Reading substitutions in a nanobody against a DUF2695 domain

The surface this nanobody covers is a stretch of helix, loop and helix on a DUF2695 domain-containing protein from Planctomycetota, where acidic side chains lie among glycines and nonpolar residues. Every structure and binding change described here comes from computation, and none is an experimental observation.

Target sequence: MSDPKADARAKLGLSADQFKSLRAFLDGSSFKIKPVCDHSHTRTEEWAGRMGLDMEALVDVLKSMGGACDCKVLAQVTPDKFGW

Starting nanobody: QVQLVESGGGLVQAGGSLRLSCAASGRTSSLSYMGWFRQAQGKEREFVATISLSRGRTYYTNSVKGRFTISRDDATNTVYLQMNSLKPEDTAIYYCAAKLKKERIDLLVEESYAYWGQGTQVTVSS

The predicted pose of the binder on its target:
């Protein structure tokens, strides 16, 4: 039997800690001014670059999970999908 | 199918410079990154530098920052590694590596790279 949460984790390719870091970066909780979503993946790409990750590949997988932009990554690509 | 050919290795005195080249041929449109790894005798192969073929963003291992520069010539599908201020600990076989689009996301590990050159020796004498 497949475990859909384990399958989702494997598809994402991030650790739980990396995923939490991405969400914190996108949420803007560490900024004095909360970022405004421009309906792109600009913030996700910035985070990926800081982490040494292929930003095009990461954005593609996030889109496949409902993350159509930085805002949607936060809203739709949620920890419960991965059992976190 | 992609072929990678390195050139530019050799013997140089400490403090000197070398420029490595890696020419890619074949289905190069399938590639997202090209970069360099190195393997010193008795050690595991380690990441050196990589560059995005679409955006030009570069990544370097800490020990080479400020000394090495990776660059790309889009017209010739060639990637270069300019190595300045060379040290004896830079002595290694340098391998060109290329990553496929939409596969593996960690740019700093060799497992993410699908194609490899045969390597070029760099020897830095003290």
């Amino acid at each position: 039997m497949s475990d859909p949460k384990a399958d989702a984790r494997a598809k994402l390719g991030l650790s739980a800690d990396q995923f939490k870091s991405l969400r914190a970066f996108l949420d803007g909780s560490s900024f004095k001014i909360k970022p405004v979503c421009d309906h792109s993946h600009t913030r996700t790409e910035e985070w990926a670059g800081r982490m040494g990750l292929d930003m095009e590949a990461l954005v593609d997988v996030l889109k496949s999970m409902g993350g159509a932009c930085d805002c949607k990554v936060l809203a739709q690509v949620t920890p419960d999908k991965f059992g976190w | 199918q992609v072929q990678l050919v390195e050139s530019g290795g050799g013997l140089v005195q400490a403090g000197g410079s070398l420029r490595l080249s890696c020419a890619a041929s074949g289905r190069t449109s399938s590639l997202s990154y090209m970069g360099w790894f190195r393997q010193a005798q008795g050690k595991e192969r380690e990441f050196v530098a990589t560059i995005s073929l679409s955006r030009g963003r570069t990544y370097y291992t800490n020990s080479v920052k400020g000394r090495f520069t990776i660059s790309r010539d889009d017209a010739t599908n060639t990637v270069y590694l300019q190595m300045n201020s060379l040290k004896p600990e830079d002595t290694a076989i340098y391998y060109c590596a290329a990553k496929l689009k939409k596969e593996r996301i960690d740019l700093l590990v060799e497992e993410s790279y699908a194609y490899w050159g045969q390597g070029t020796q760099v020897t830095v004498s003290s």

Numbering runs sequentially along each chain, not by an antibody scheme. At the start, the binder's CDR1 touches target Asp54, its CDR2 spans target Glu45 to Glu56, and its CDR3 follows the target loop from Gly52 to Asp54. Each variant is built on the current lead and compared with it.

1. Problem: How would you describe the impact of S32Q/S54R/R57K/I105T on binding? Solution: Negative, the model predicts. Beforehand, binder Ser32 grazes target Asp54, Ser54 hydrogen-bonds to target Glu56, and Arg57 rests on target Met55. Binder Ile105 lies against target Leu53 and shares a backbone hydrogen bond with target Asp54. The variant cannot be placed reliably, and no single substitution can be blamed. The starting design remains the lead.

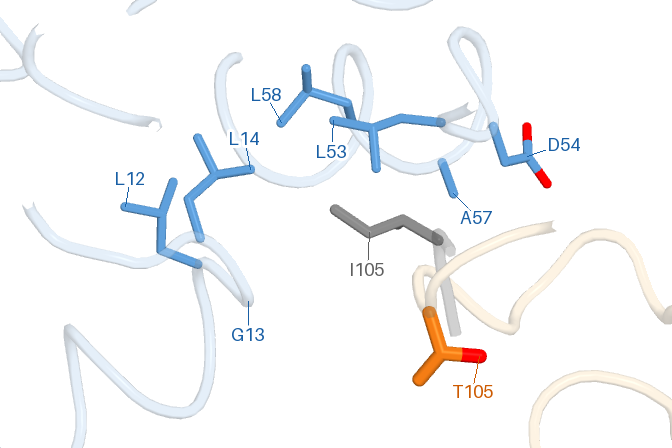
I105T laid onto the earlier design's pose, with the old side chain gray, the new one orange, and target residues including Leu53 and Asp54 blue. These views use one predicted model apiece and draw its polar contacts as dashes; the description keeps to bonds found in a majority of the models.

2. Problem: Is Y33N expected to increase the binder's affinity for the target? Solution: Yes, an increase is expected. In CDR1, Tyr33 presses against target Asp54, whereas Asn33 only brushes it, and binder Tyr59 also loses touch with target Gly49. Those losses do not explain the gain, though a small polar amide may suit the nearby carboxylate better than a bulky ring. Y33N is carried forward.

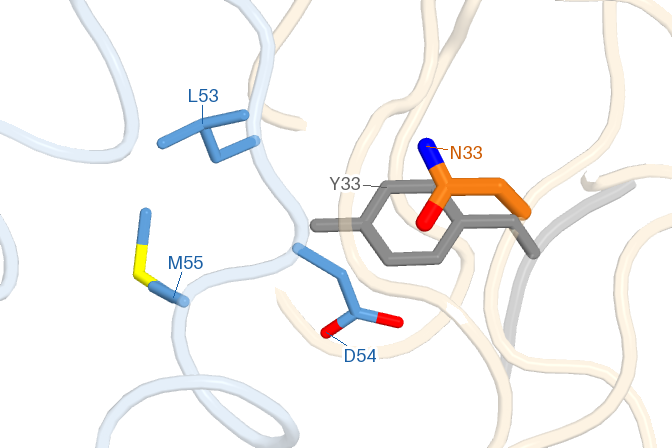
Y33N beside target Leu53, Asp54 and Met55.

3. Problem: What is the verdict on K101F? Solution: Strongly unfavourable, with much weaker binding predicted. Lys101 in CDR3 has no lasting contact with the target, yet the phenylalanine variant yields no trustworthy complex. The contacts offer no explanation, and the lead keeps its lysine.

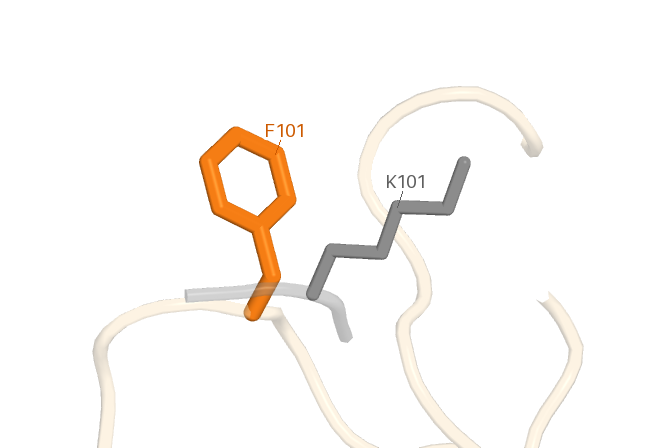
K101F, with no target residue near enough to draw.

4. Problem: Is L108F affinity-enhancing, affinity-reducing or affinity-neutral? Solution: Affinity-reducing, by prediction. Leu108 in CDR3 sits against target Gly52. With phenylalanine there, the model cannot settle on a binding arrangement, so it is unclear what the larger ring disturbs in this lead. Leucine stays.

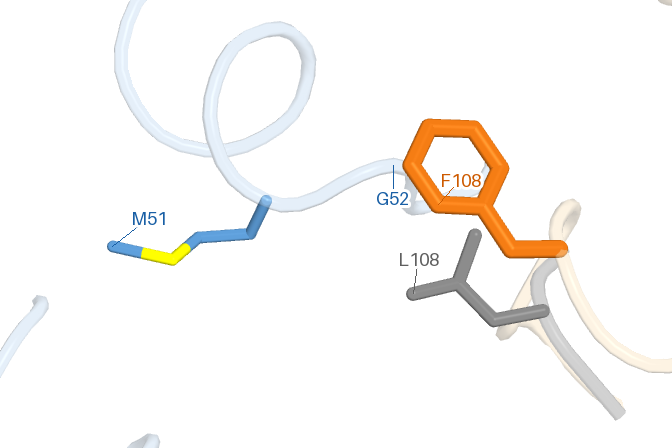
L108F next to target Met51 and Gly52.

5. Problem: If the L53W/I105L variant were built, would it beat the current lead at binding? Solution: Probably not; they are predicted to be about even. Binder position 53 in CDR2 makes no persistent contact as leucine or tryptophan. In this lead, binder Ile105 nestles among target Leu14, Ala57 and Leu58. Leucine keeps those neighbours and the backbone bond to target Asp54, and also reaches target Gly13. Both isomers appear to fit this nonpolar patch, and the lead is unchanged.

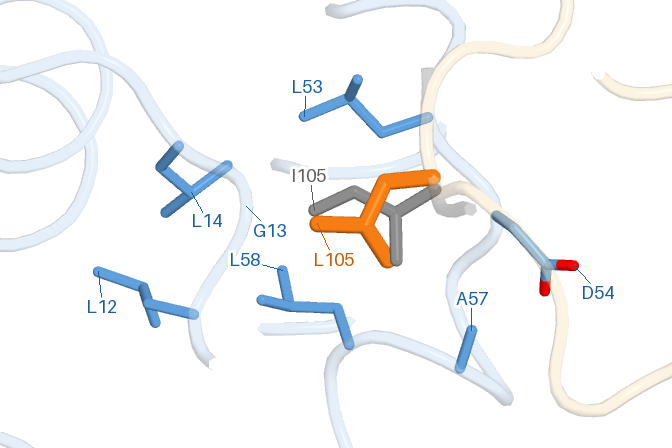
I105L among target Gly13, Leu14, Ala57 and Leu58.

6. Problem: What effect does Y59Q have on binding? Solution: A negative one, according to the model. Tyr59 in CDR2 lies over target Met51 and Gly52, and the glutamine variant has no dependable placement. Glycine leaves the backbone exposed, and a flat ring plausibly covers it better than a flexible polar chain. Tyrosine is retained.

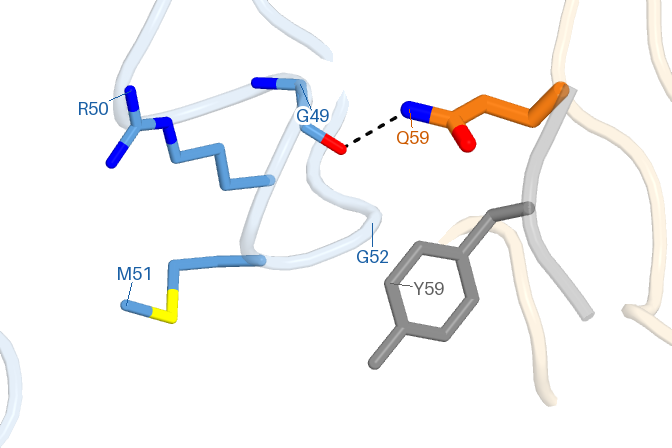
Y59Q facing the target stretch from Gly49 to Gly52.

7. Problem: Should L107N raise the affinity? Solution: No; a large decrease is expected. Leu107 in CDR3 forms a backbone hydrogen bond with target Gly52 and covers target Gly52, Leu53 and Asp54. With asparagine, no credible complex emerges. Asparagine could in principle make the same backbone bond, so the likelier problem is the loss of a nonpolar side chain against the loop. Leucine stays.

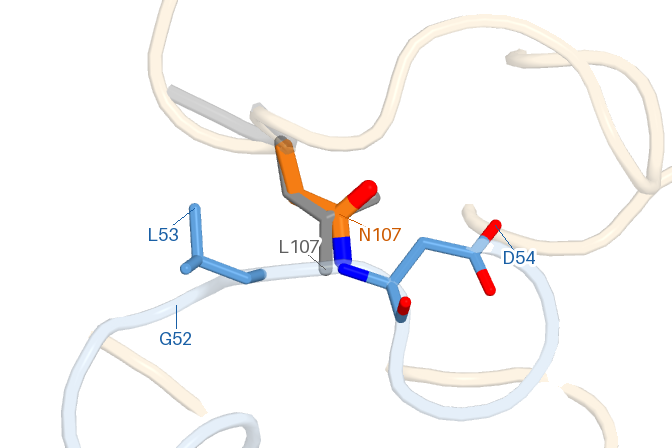
L107N against target Gly52, Leu53 and Asp54.

8. Problem: What is the verdict on S54Y/I105L? Solution: Favourable: predicted binding improves. Binder Ser54 hydrogen-bonds to target Glu56, while the longer Tyr54 reaches target Glu45 with a hydrogen bond and leans on target Met55 and Glu56. Binder Leu105 again adds target Gly13 to the contacts isoleucine makes. Since I105L belonged to a neutral pair in variant 5, the tyrosine is a tempting explanation, but neither substitution is tested alone. Both are carried forward.

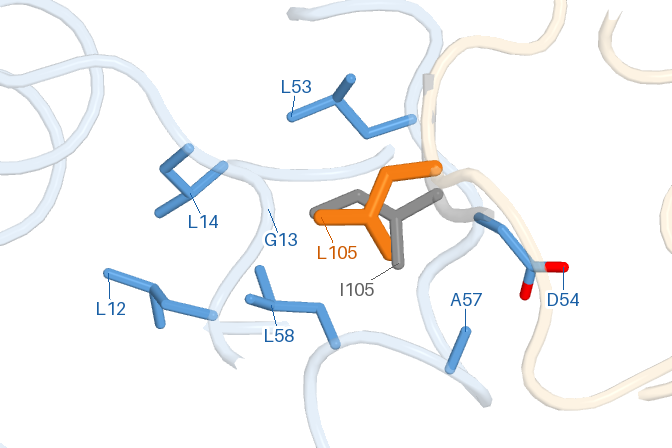
I105L with target Gly13, Leu14, Asp54, Ala57 and Leu58.

9. Problem: Would you class S32N/L107I as enhancing, reducing or neutral for affinity? Solution: Neutral, as modelled. Ser32 in CDR1 now hydrogen-bonds to target Asp54, and asparagine bonds to target Glu56 as well. Binder Ile107 preserves the backbone bond to target Gly52 but gives up target Leu53. Elsewhere, binder Tyr54, Tyr59 and Lys101 gain contacts with target Glu45, Gly49 and Glu56 respectively, while binder Arg57 leaves target Met55. Gains and losses may cancel, and neither substitution is kept.

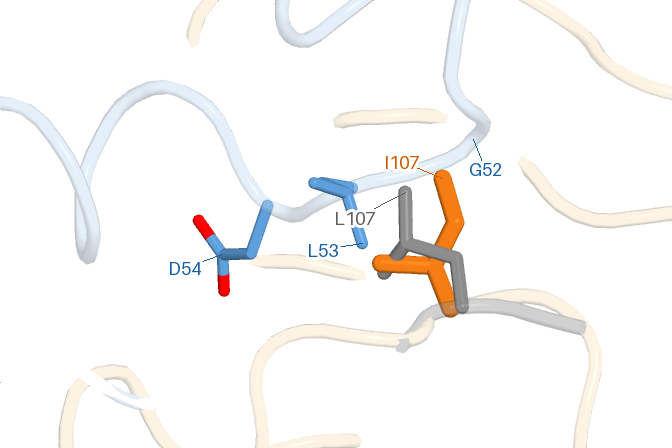
L107I along the target loop of Gly52, Leu53 and Asp54.

10. Problem: Would K101F, made on the current lead, outdo it at binding? Solution: Probably not; it is predicted to fall short. Binder Lys101 only skims target Glu56, whereas phenylalanine lies along target Glu56, Ala57 and Asp60. However, binder Tyr54 loses its hydrogen bond to target Glu45 and its contact with target Met55, and binder Arg57 loses a salt bridge to target Glu46. In this setting, the ring's new contacts may not repay the disturbance to CDR2. Lysine stays.

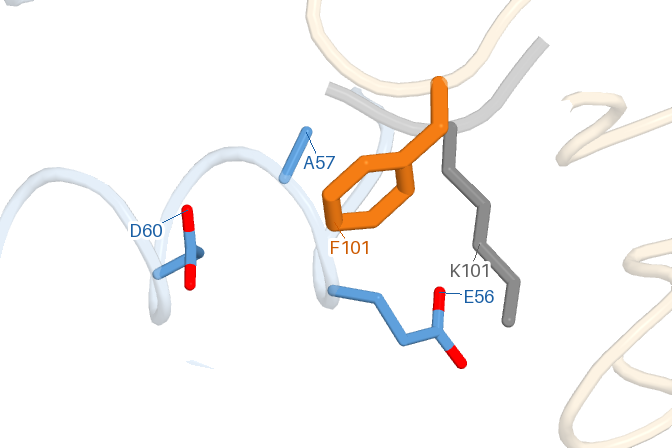
K101F beside target Glu56, Ala57 and Asp60.

11. Problem: How would you describe the impact of K102Y on binding? Solution: Negligible, going by the prediction. Lys102 in CDR3 just reaches target Ala57 and Asp60, and tyrosine settles against target Glu56 and Asp60. Closer contact may simply offset the loss of a positive charge near acidic residues. The lead stands.

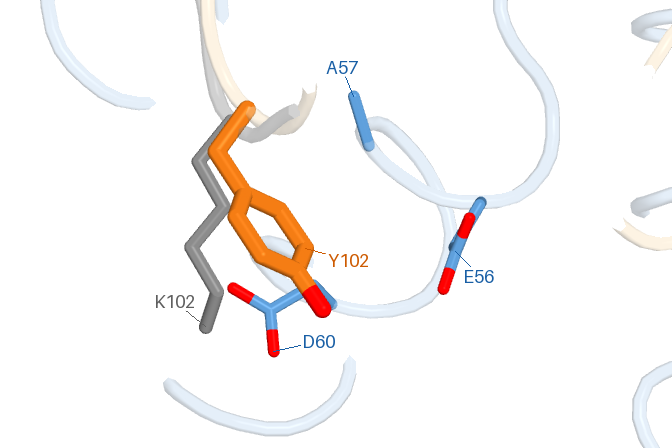
K102Y near target Glu56, Ala57 and Asp60.

12. Problem: Is L105F expected to strengthen binding? Solution: No; a decrease is expected. Binder Phe105 retains leucine's contacts and the backbone bond to target Asp54, and adds target Leu53 and Val61. Binder Lys101 also moves against target Glu56. Touching more does not help here, perhaps because the rigid ring crowds a patch better shaped for a branched aliphatic chain. Leucine is retained.

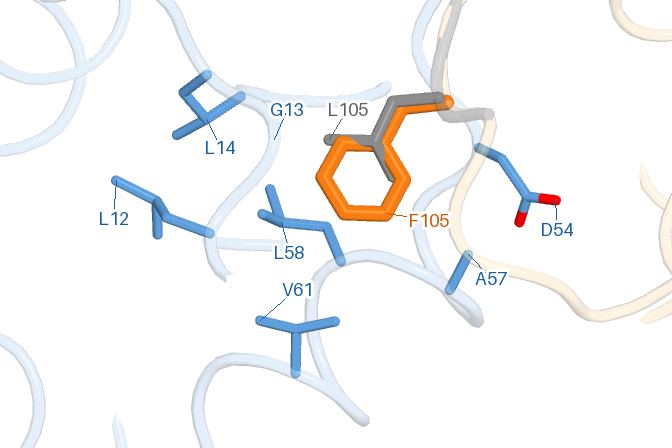
L105F among target Leu14, Ala57, Leu58 and Val61.

13. Problem: What is the verdict on L105P? Solution: Very unfavourable, with a large predicted loss of binding. Binder Leu105 both fills the nonpolar patch and bonds through its backbone to target Asp54, and the proline variant cannot be positioned with any certainty. Proline has a short reach, lacks an amide hydrogen and constrains the loop, so it could undermine both roles. It is rejected.

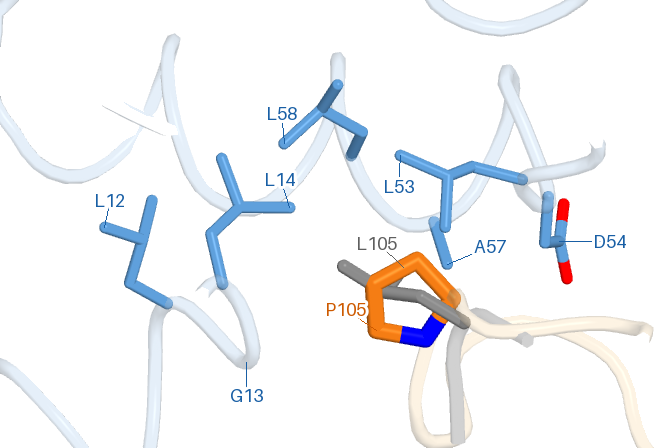
L105P near target Leu14, Asp54, Ala57 and Leu58.

14. Problem: Is Y54S/L105Y affinity-enhancing, affinity-reducing or affinity-neutral? Solution: Sharply affinity-reducing in the model, which finds no reliable complex. The binder gives up the Tyr54 ring that meets target Glu45, Met55 and Glu56, and puts a large, hydroxyl-bearing ring where Leu105 meets target Leu14 and Leu58. Crowding would fit the L105F result, but the two effects cannot be separated. The lead is unchanged.

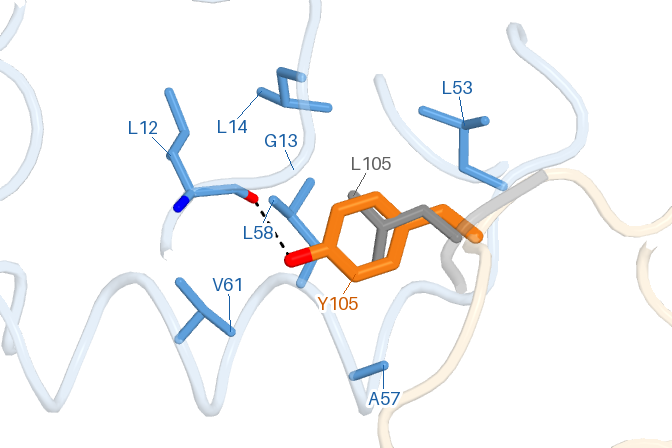
L105Y with target Leu14, Leu53, Leu58 and Val61.

15. Problem: If L53W alone were built into the current lead, would it bind better? Solution: Most likely yes, the model says. Neither leucine nor tryptophan at binder position 53 holds a contact with the target. Binder Tyr54 next door now rests on target Glu45, while binder Arg55 leaves target Met55 and binder Arg57 loses its salt bridge to target Glu46. The contacts do not clearly explain the gain. It may come indirectly from the shape of CDR2, which had serine at position 54 in the neutral variant 5. L53W is carried forward.

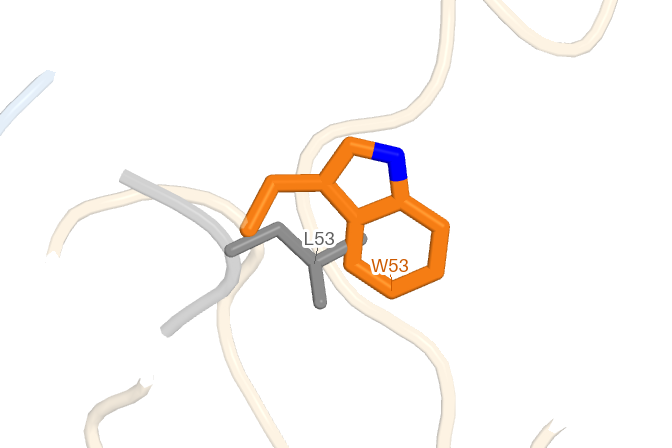
L53W, with no target residue within drawing range.

16. Problem: What does Y54S/Y59H/L105Y/L107Y do to binding? Solution: Its predicted impact is strongly negative. The variant repeats the pair from variant 14, replaces binder Tyr59 over target Gly52 with a smaller, more polar ring, and swaps binder Leu107 on the target loop for a bulkier one. No convincing arrangement results. The repeated pair could suffice for the loss, so little can be said of the other two substitutions. None is kept.

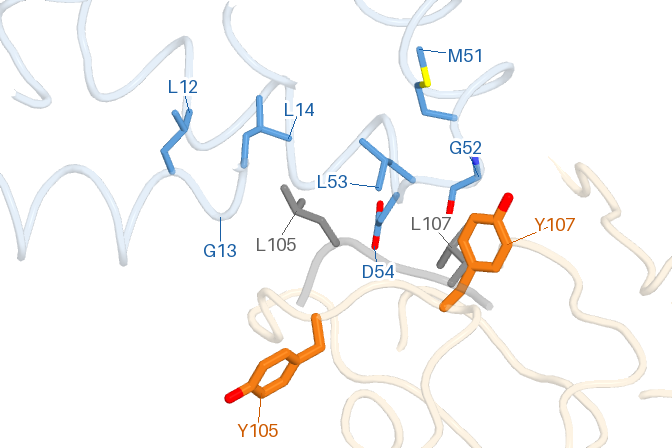
L105Y and L107Y laid onto the earlier design's pose, near target Leu14, Gly52, Leu53 and Asp54.

17. Problem: Is Y54S/K102Y/L105P/L107G expected to increase affinity? Solution: No; a steep decrease is expected, and the complex is left uncertain. The binder loses the Tyr54 ring, the marginal Lys102, and both CDR3 leucines that grip the target around Asp54. L105P was already very damaging alone and K102Y neutral, while glycine leaves no side chain to cover target Leu53. The lead stands.

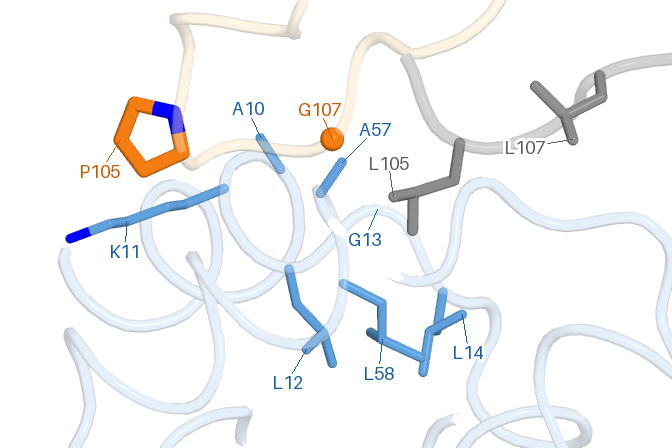
L105P and L107G laid onto the earlier design's pose, near target Gly13, Leu14, Ala57 and Leu58.

18. Problem: What is the verdict on Y59F/K101F/E103D/L108F? Solution: Favourable, with stronger binding predicted. Binder Phe59 sits on target Gly49, where tyrosine sat on target Gly52. Binder Phe101, replacing a lysine that made no lasting contact, lies along target Glu56, Ala57 and Asp60. Binder Phe108 keeps leucine's contact with target Gly52, and position 103 stays clear of the target. Binder Ser32 and Ser52 close in on target Glu56, Ser52 with a hydrogen bond, while binder Tyr54 releases target Glu45 and Met55. K101F and L108F each hurt alone in earlier leads, so their effect seems to depend on the surrounding sequence. No one substitution earns the credit, and all four are carried forward.

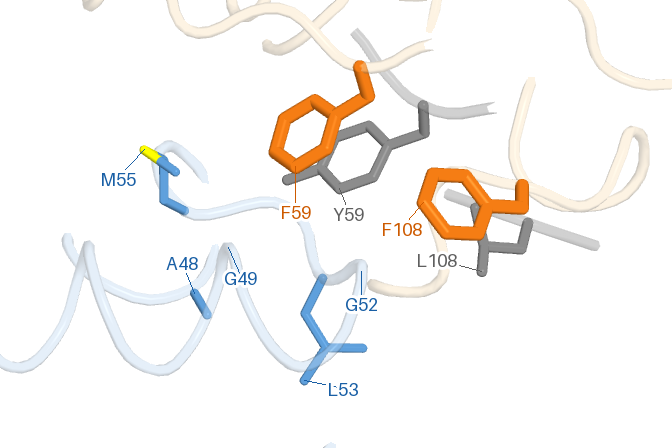
Y59F and L108F near target Gly49, Gly52, Leu53 and Met55.

Variant 18 is the best design overall. It carries Y33N/L53W/S54Y/Y59F/K101F/E103D/I105L/L108F, has a confidently modelled interface, and is predicted to bind far better than the start.

Final nanobody: QVQLVESGGGLVQAGGSLRLSCAASGRTSSLSNMGWFRQAQGKEREFVATISWYRGRTFYTNSVKGRFTISRDDATNTVYLQMNSLKPEDTAIYYCAAKLFKDRLDLFVEESYAYWGQGTQVTVSS

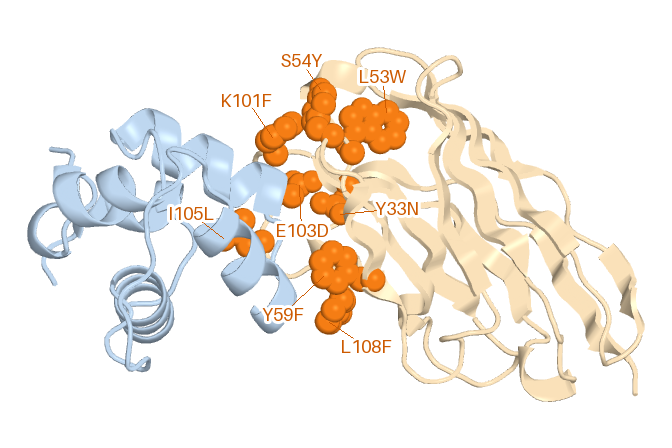
The whole final complex, with the target pale blue, the binder pale orange, and side chains that differ from the start as orange spheres.

What does this target want from a binder? The predictions favour polar partners for its acidic residues. Target Asp54 takes hydrogen bonds from binder Ser32 and Asn33 and a salt bridge from binder Lys99. Target Glu56 is held by binder Ser52, the backbone of binder residues 53 to 55, and binder Arg55, which also pairs with target Glu45. Tryptophan and tyrosine are favoured at binder positions 53 and 54.

The predictions also favour branched aliphatic side chains at binder positions 105 and 107, whose backbones bond to target Asp54 and Gly52. The first fits against target Leu14, Ala57 and Leu58, and the second covers the target loop. Binder position 59 prefers tyrosine or phenylalanine over the target's exposed glycines, while phenylalanines at 101 and 108 are supported only in the final combination. The substitutions to avoid, as modelled, are proline or aromatic rings at binder position 105, asparagine at 107 and glutamine at 59.